Side-chain choices in an antibody against a DNA repair methyltransferase

A lysine on one of the target's helices lies where both antibody chains can reach it, offering a positive tip and a long hydrocarbon stem. The target is a methylated-DNA--[protein]-cysteine S-methyltransferase from the Parcubacteria group, possibly a single domain of it. Every structure we look at is predicted, and every change in binding is computed rather than measured.

Here is the target: MEKEISFTERVQHLVRKIPSGETRSYKEVAIAAGSPGAARAVGTIMRNNYIPDIPCHRVVRSDGNVGGYNRGGTSRKEELLKKEGVDI

And here is the starting antibody Fv: VH: QITLKESGPTLVKPTQTLTLTCTVSGFSLTDYAVHWIRQPPGKALEWLGVISVVGLKNYNAAFMSRLTITKDNSKNQVVLTMNNMDPVDTATYYCARTNLLLAAFDYWGQGTLVTVSS VL: DIQMTQSPSSLSASVGDRVTITCKASQDIRDHLAWYQQKPGKAPKLLIYDASSLHTGVPDRFSGSGYGTDFTFTISSLQPEDIATYFCQQGYSKPLTFGQGTKLEIK

Predicted starting complex, target first:
């Protein structure tokens, strides 16, 4: 009997796939996780994430704003992205 | 029905600036990121850079001093600009798209050969 | 930068043969590896993503395996239309990098 992977687990697996130096929007992750309207829920999952190998700093807002980051706010998120080569 | 097509000059002189346009159809640039990749004749593919869905850019460090990628979502266009071309930059230039589900390049343009010579 | 090393650089096989190509990453890339087919004068075509997942519309004679640094691409029964160059690509970290390719010919 196969257990269904939760939406949270699908989001986490997808975010792990984002290469260093790339970003994805919350909407992109929601679509890839099978719930196109769930961008806000993806945002909540990222805000609550403290698992170290999930690069939640690589997930950004659809309007181009970097957005919040639970490990030092927007400034820290931008610093991490710049270190990875994202031209901010 | 998904297509990408590179257009621009096929012959460029050394020191000139190359401008290539990738025109996409069948998908929105607000949903998929587009990368530029080149292949010198008989050699491995080289990744040049990306512009994300939200307009954030990342360039290969080997080219970043002379490389610019921009896009216009309403025109379905992604533009590569590469300054100071040299004969070693002779290659077929491709645009390609990715999405998060695949984590790979699922559609490529046909490519355009750009020759850099006197 | 992560270097991708393919072996062999070329190979020749008969129709119906099992063909195996390997790709080695210079550091751990988990399963962030894709395989492409490129025919002369054409753009690459995606065959395998996530090391082992078959892309839509790709025949099931193509398969991939591996995790970390060592990856294998297999054609279970070579067909005449499989003449091409095959290469791997890591999707773990920018700059994205590609193997140098394996040229496959039919005897």
């Amino acid at each position: 009997m196969e257990k269904e992977i939760s939406f949270t687990e699908r989001v986490q697996h997808l975010v792990r796939k984002i290469p260093s130096g790339e970003t994805r929007s919350y909407k992109e992750v929601a679509i890839a996780a099978g719930s196109p309207g769930a961008a806000r829920a993806v945002g909540t999952i990222m805000r609550n994430n403290y698992i170290p190998d999930i690069p939640c700093h690589r997930v950004v807002r659809s309007d181009g704003n970097v957005g919040g980051y639970n490990r030092g706010g927007t400034s820290r998120k931008e610093e991490l992205l710049k270190k990875e080569g994202v031209d901010i | 029905q998904i297509t990408l097509k590179e257009s621009g000059p096929t012959l460029v002189k050394p020191t000139q600036t190359l401008t290539l346009t990738c025109t996409v159809s069948g998908f929105s640039l607000t949903d998929y990121a587009v990368h530029w990749i080149r292949q010198p004749p008989g050699k491995a593919l080289e990744w040049l850079g990306v512009i994300s869905v939200v307009g954030l850019k990342n360039y290969n460090a080997a080219f970043m001093s002379r490389l610019t990628i921009t896009k216009d979502n309403s025109k379905n266009q992604v533009v590569l600009t590469m300054n100071n071309m040299d004969p070693v930059d002779t290659a077929t230039y491709y645009c390609a798209r990715t999405n998060l589900l695949l984590a790979a390049f699922d559609y490529w343009g046909q490519g355009t050969l750009v020759t850099v010579s006197s | 930068d992560i270097q991708m090393t393919q072996s062999p650089s070329s190979l020749s096989a008969s129709v119906g043969d099992r063909v195996t190509i390997t790709c080695k990453a210079s550091q751990d890339i988990r399963d962030h590896l894709a395989w492409y087919q490129q025919k002369p004068g054409k753009a690459p075509k995606l065959l395998i993503y996530d090391a082992s997942s078959l892309h839509t519309g790709v025949p099931d004679r193509f398969s991939g395996s591996g995790y970390g640094t060592d990856f294998t691409f297999t054609i279970s029964s070579l067909q005449p239309e499989d003449i091409a160059t095959y290469f791997c690509q890591q999707g773990y970290s920018k700059p994205l990098t590609f193997g140098q390719g394996t040229k496959l010919e039919i005897k």

Numbering runs sequentially along each chain, with no antibody scheme. Antibody residues always carry VH or VL, and unlabelled residues belong to the target.

Our lysine is Lys17, which starts in a salt bridge with VL Asp50. Nearby, VH Leu100 rests against Leu14, Arg24, Val29 and Ala32, while CDR-L3 follows the loop from Ser20 to Glu22. We compare each candidate with the best design so far, which we call the reference.

We begin with VH L100I, which shows essentially unchanged predicted binding to the target. In CDR-H3, the leucine reaches Leu14, Arg24, Val29 and Ala32, whereas isoleucine keeps only Arg24. Those losses cost surprisingly little, perhaps because the side chain remains aliphatic and equal in size. The starting design stays the reference.

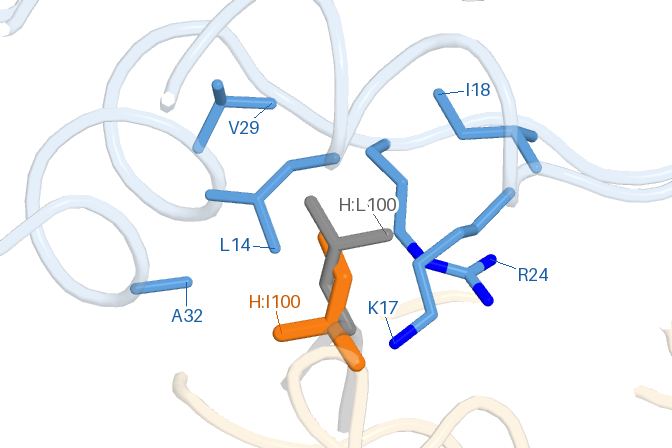
VH L100I near Leu14, Arg24, Val29 and Ala32, with the old side chain gray, the new one orange and target residues blue. The close-ups each come from a single predicted structure, whose polar contacts are dashed; some don't hold up in repeat predictions, and the text doesn't count them.

At the same position, VH L100H likely disfavors complex formation. The leucine's packing gives way to a histidine that cannot be placed reliably, so we have no new contacts to read. A flat, polar ring plausibly suits this largely nonpolar patch less well. We keep leucine.

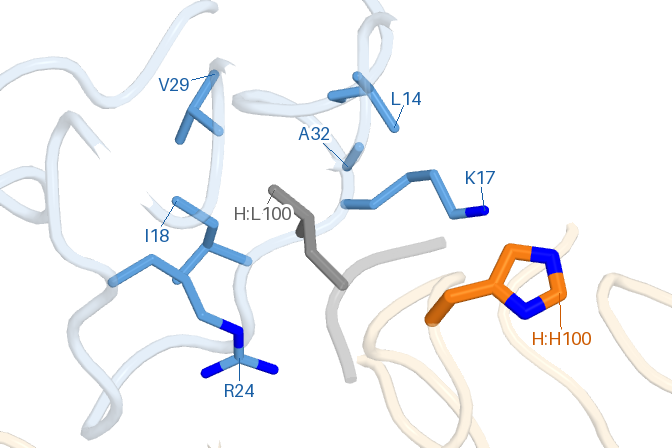
VH L100H laid onto the earlier design's pose, beside Leu14, Arg24, Val29 and Ala32.

For the VH V53G candidate, the predicted strength of binding grows. Valine in CDR-H2 presses against Glu28, which glycine only grazes. Elsewhere, VH Asp31 gains Ile31, VH Val54 gains Ser25 and VH Leu101 gains Leu14, although VL His32 leaves Lys17. Removing a greasy branch beside a carboxylate may let the neighboring loops settle closer. This becomes the reference.

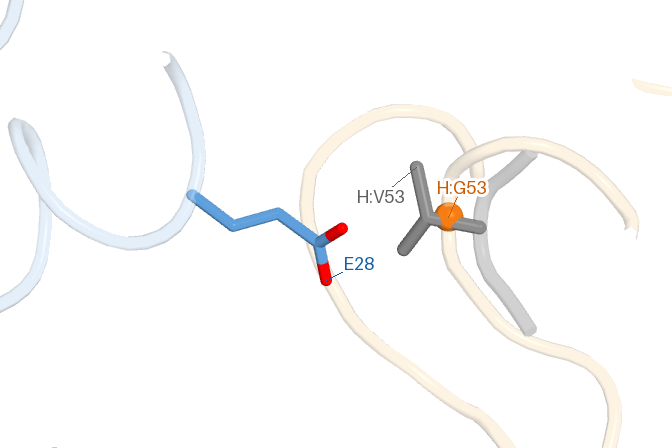
VH V53G next to Glu28.

Following VH S52L, modelled affinity decreases sharply relative to the reference. This CDR-H2 serine forms a hydrogen bond with Thr23, and the leucine has no dependable placement. We can only suspect that a branched, nonpolar group fits badly in this polar spot. Serine stays.

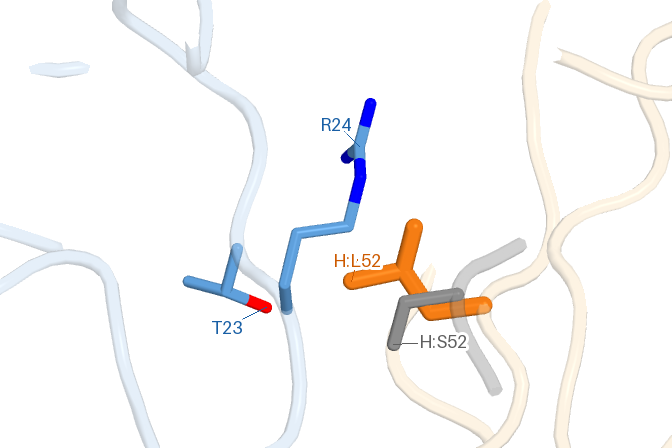
VH S52L with Thr23 and Arg24.

Here's what VH A103G does to this binder: it raises predicted affinity. The alanine in CDR-H3 leans on Lys17, while glycine hardly meets it. So less contact does better here, possibly because the lysine gains room or the loop can adopt a more comfortable shape. We carry this glycine forward alongside VH V53G.

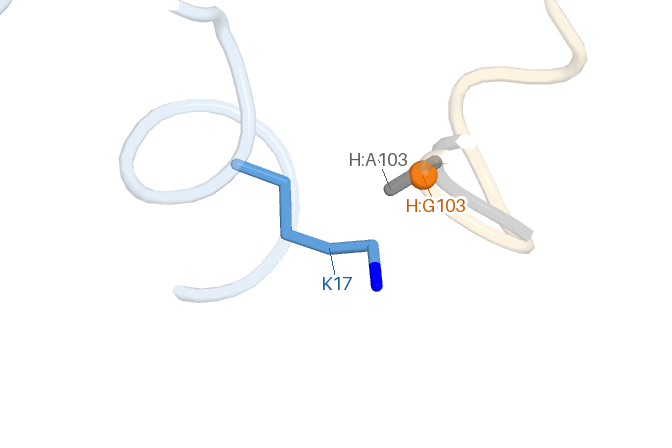
VH A103G beside Lys17.

Now take VH L100Y, where the computed verdict is a severely impaired binder. In the current reference, leucine nestles among Leu14, Lys17, Val29 and Ala32, but tyrosine merely brushes Leu14 and Ala32. VH Val54 also loses Ser25 and Val60, and new contacts, including a salt bridge from VL Asp31 to Lys17, do not compensate. Together with histidine, this suggests that the patch prefers an aliphatic side chain to a ring. Leucine remains.

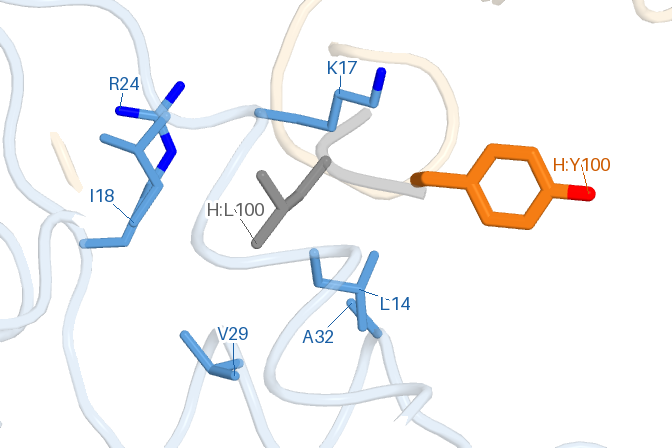
VH L100Y among Leu14, Lys17, Val29 and Ala32.

The VL K94N candidate shows greatly improved predicted binding. This CDR-L3 lysine pairs with Glu22 in the starting design, but in the reference it holds only a backbone hydrogen bond to Ser20. Asparagine keeps that bond, lies against Gly21 and Glu22, and hydrogen bonds to Glu22. A short polar group seems to fit this loop better than a long charged one.

Farther away, VL Arg30 gains a salt bridge with the target's Asp53 while approaching the like charge of Arg16, and VH Asn58 loses its bonds to the backbone of Glu84 and Gly85. The mutation joins both glycines in the reference.

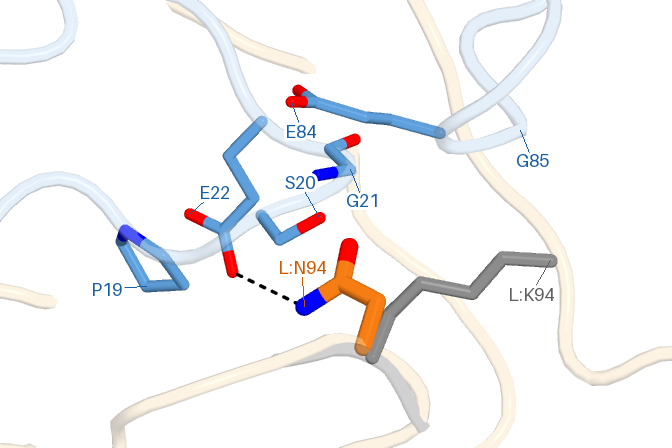
VL K94N along Pro19, Ser20, Gly21 and Glu22.

VH L56K likely leaves complex formation unaffected. Lysine preserves this CDR-H2 leucine's contacts with Thr23 and Val86, adds Ile88, and hydrogen bonds to the backbone of Gly64. Its stem can apparently stand in for leucine, while the cost of partly burying a charge may cancel the additions. We leave the reference alone.

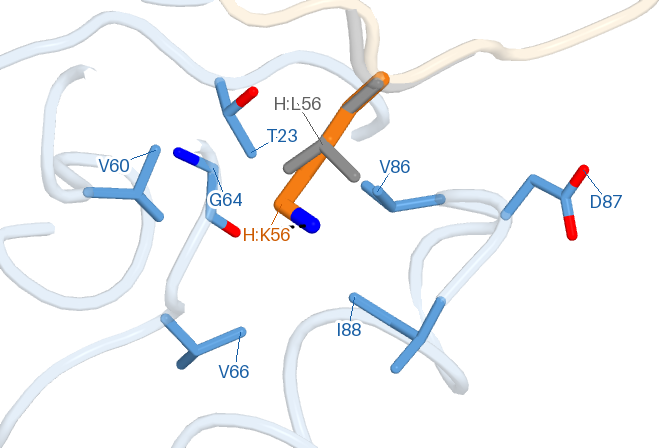
VH L56K with Thr23, Gly64, Val86 and Ile88.

For VL L96V, the expected strength of binding persists. Leucine in CDR-L3 sits against Pro19, whereas the shorter valine just skims Glu22, and the bridge from VL Arg30 to Asp53 disappears. Neither lost contact appears essential, but with no advantage the mutation is set aside.

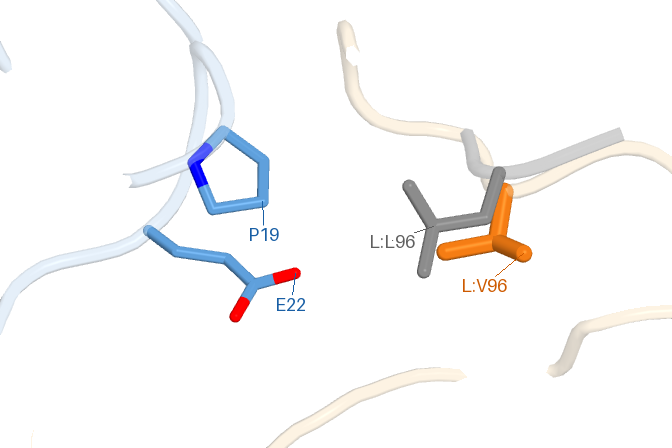
VL L96V near Pro19 and Glu22.

After VH G103F, computed affinity decreases against the reference. Where glycine scarcely reaches Lys17, phenylalanine contacts Lys17, Ile18, Pro19 and Arg24, and VL His32 returns to Lys17. However, VH Asp31 loses its salt bridge with Lys27, VH Val50 loses Glu22, and VH Leu100 loses Lys17. The ring may act as a wedge, which would agree with glycine also outperforming alanine. We keep glycine.

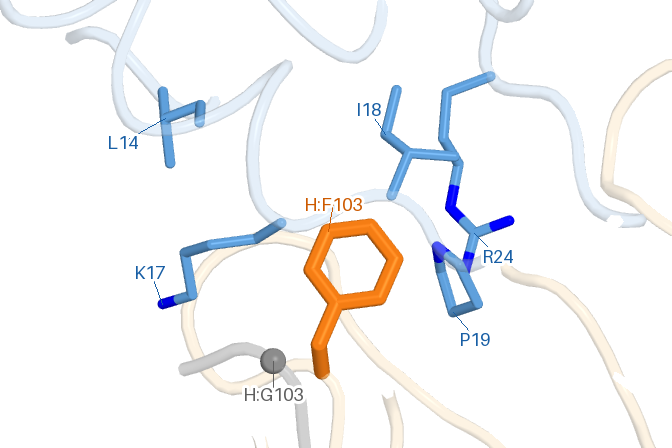
VH G103F with Lys17, Ile18, Pro19 and Arg24.

Here's what VL G91M does: it keeps predicted affinity about where it is. Glycine in CDR-L3 is only marginally in touch with Lys17 and Pro19, and methionine settles onto Pro19. There seems to be room for bulk here, but little reward for it, so the reference stands.

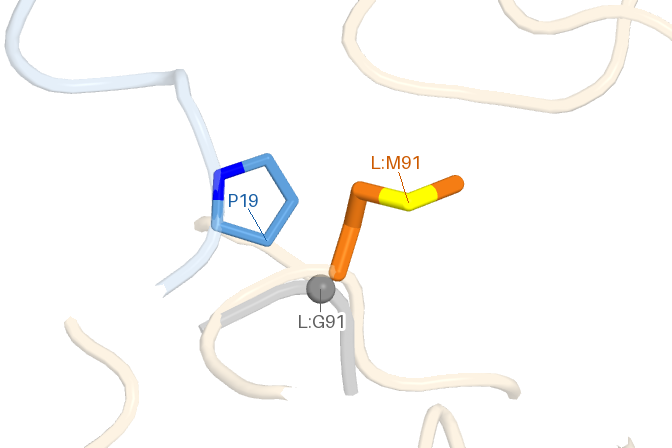
VL G91M beside Pro19.

Consider VH Y32N, for which the modelled verdict is an equivalent binder. Tyrosine and asparagine each make only glancing contact with Glu28, suggesting a peripheral position in CDR-H1. A new backbone hydrogen bond from VH Leu102 to Lys17 makes no evident difference. Tyrosine stays.

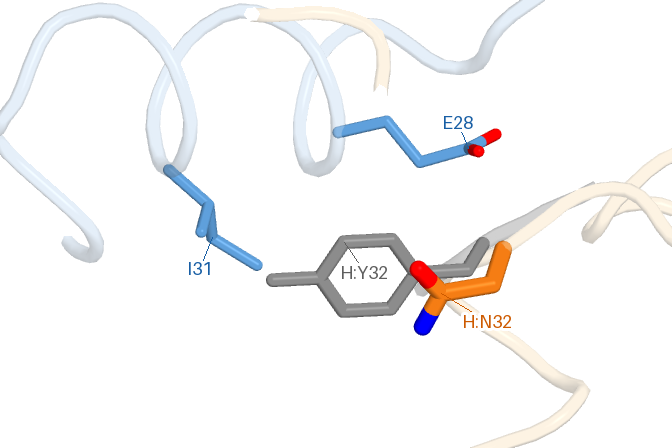
VH Y32N near Glu28 and Ile31.

The VL N94S candidate shows about the same predicted binding as the reference. Serine gives up the asparagine's packing against Gly21 and Glu22 and its hydrogen bond to Glu22. It retains the backbone pairing with Ser20 and adds another bond to that backbone. The earlier gain therefore probably reflects having a small polar residue in place of lysine, more than any particular bond to Glu22. We continue with asparagine.

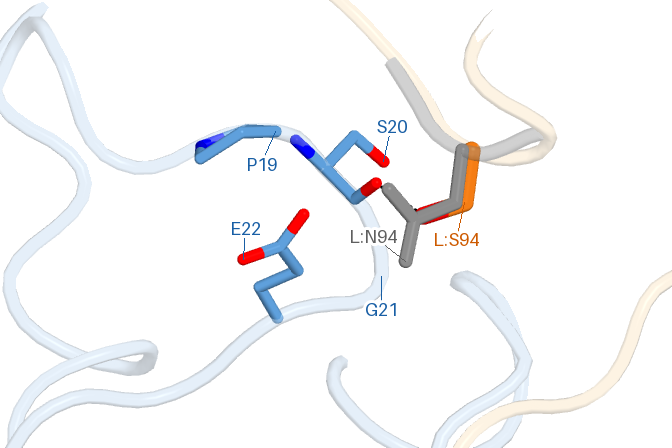
VL N94S along Pro19, Ser20, Gly21 and Glu22.

VH H35N likely makes no difference to complex formation. The CDR-H1 histidine is at the very edge of contact with Glu22, and asparagine has no consistent partner on the target. There appears to be little to lose, and the reference is unchanged.

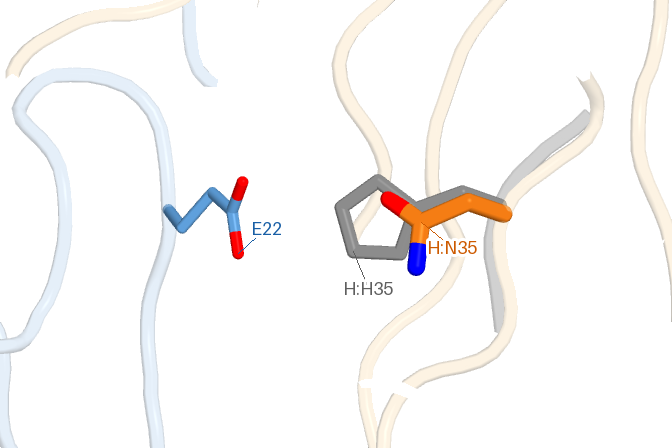
VH H35N with Glu22.

For VH L101D, the computed strength of binding holds. Aspartate keeps this CDR-H3 leucine's contact with Leu14 and adds a hydrogen bond from its backbone to Lys17. Tolerating a charge suggests that the position is partly exposed to water. We retain leucine.

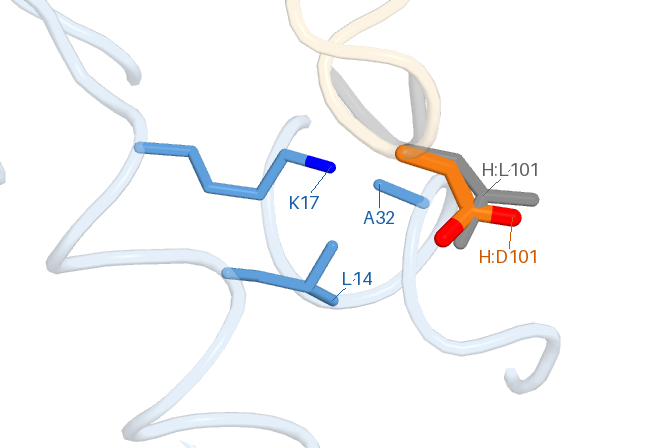
VH L101D near Leu14, Lys17 and Ala32.

Following VH S52Q, predicted affinity is maintained. The serine's hydrogen bond to Thr23 goes, and glutamine only skirts the stretch from Gly21 to Arg24. Neither losing that bond nor adding size is then enough to explain the leucine result, and polarity or shape is the likelier distinction. Serine remains in the reference.

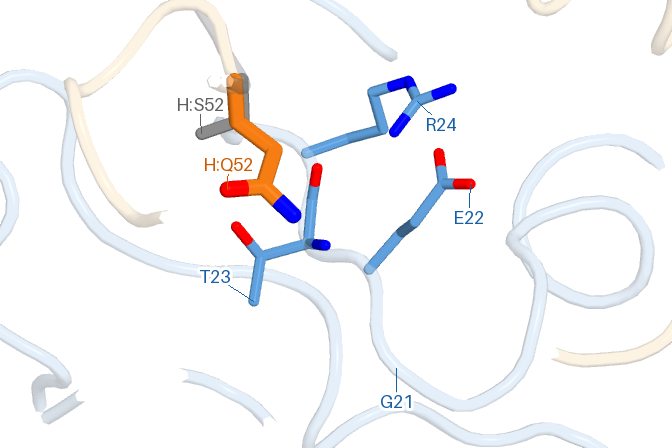
VH S52Q beside Gly21, Glu22, Thr23 and Arg24.

Here's what VH L101R does: it leaves expected affinity unchanged. Arginine drops the leucine's contact with Leu14 and, like aspartate, bonds to Lys17 through its backbone. Since opposite charges fare alike, this side chain probably contributes little. The mutation is not carried forward.

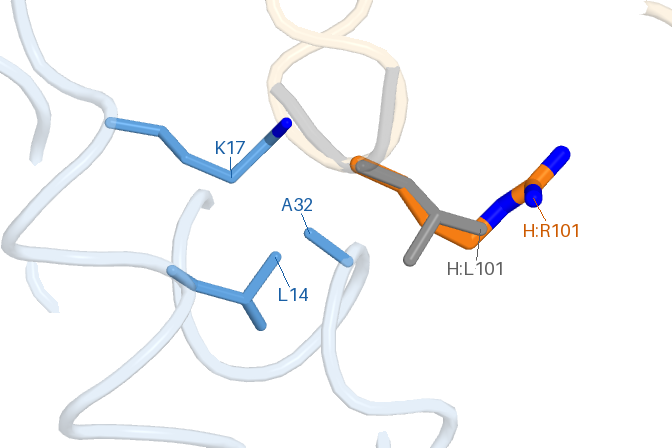
VH L101R near Leu14, Lys17 and Ala32.

The best design of the series combines VH V53G/A103G with VL K94N. It ranks far above the starting antibody in predicted binding, and its interface is modelled with confidence.

Here is its sequence: VH: QITLKESGPTLVKPTQTLTLTCTVSGFSLTDYAVHWIRQPPGKALEWLGVISGVGLKNYNAAFMSRLTITKDNSKNQVVLTMNNMDPVDTATYYCARTNLLLGAFDYWGQGTLVTVSS VL: DIQMTQSPSSLSASVGDRVTITCKASQDIRDHLAWYQQKPGKAPKLLIYDASSLHTGVPDRFSGSGYGTDFTFTISSLQPEDIATYFCQQGYSNPLTFGQGTKLEIK

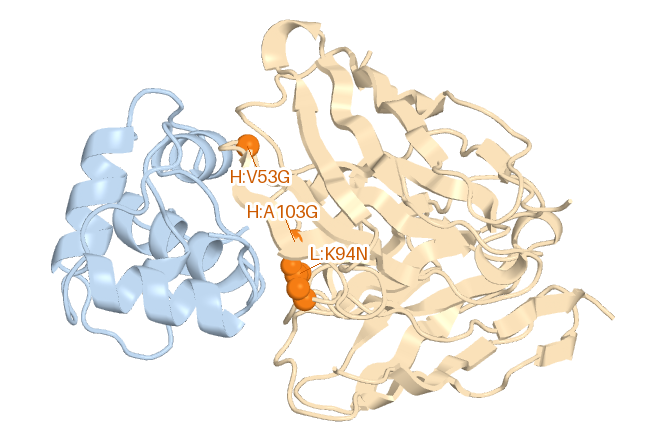
The whole final complex, with the target pale blue, the antibody pale orange, and VH V53G/A103G and VL K94N marked by orange spheres.

So what does this target want from a binder? The predictions favor an aliphatic side chain at VH 100, where leucine meets Leu14, Lys17, Ile18, Val29 and Ala32, and isoleucine does about as well. They favor glycine at VH 53 and VH 103, opposite Glu28 and Lys17. At VL 94 they prefer a small polar residue, asparagine or serine, whose backbone joins that of VL Tyr92 in holding Ser20. At VH 52 they accept serine or glutamine.

Around these positions, the modelled interface includes salt bridges from VH Asp31 to Lys27 and from VL Asp50 to Lys17, a hydrogen bond from VH Thr98 to Arg24, and CDR-H2 contacts extending to Val60, Val86 and Asp87. Their individual worth is largely untested. The substitutions tried at VH 32, 35, 56 and 101 and at VL 91 and 96 make little predicted difference.

What the predictions disfavor is a ring at VH 100, leucine at VH 52, valine at VH 53, added bulk at VH 103 and lysine at VL 94. On this surface, they tend to reward a side chain that leaves its neighbors room to fit over one that simply touches more of the target.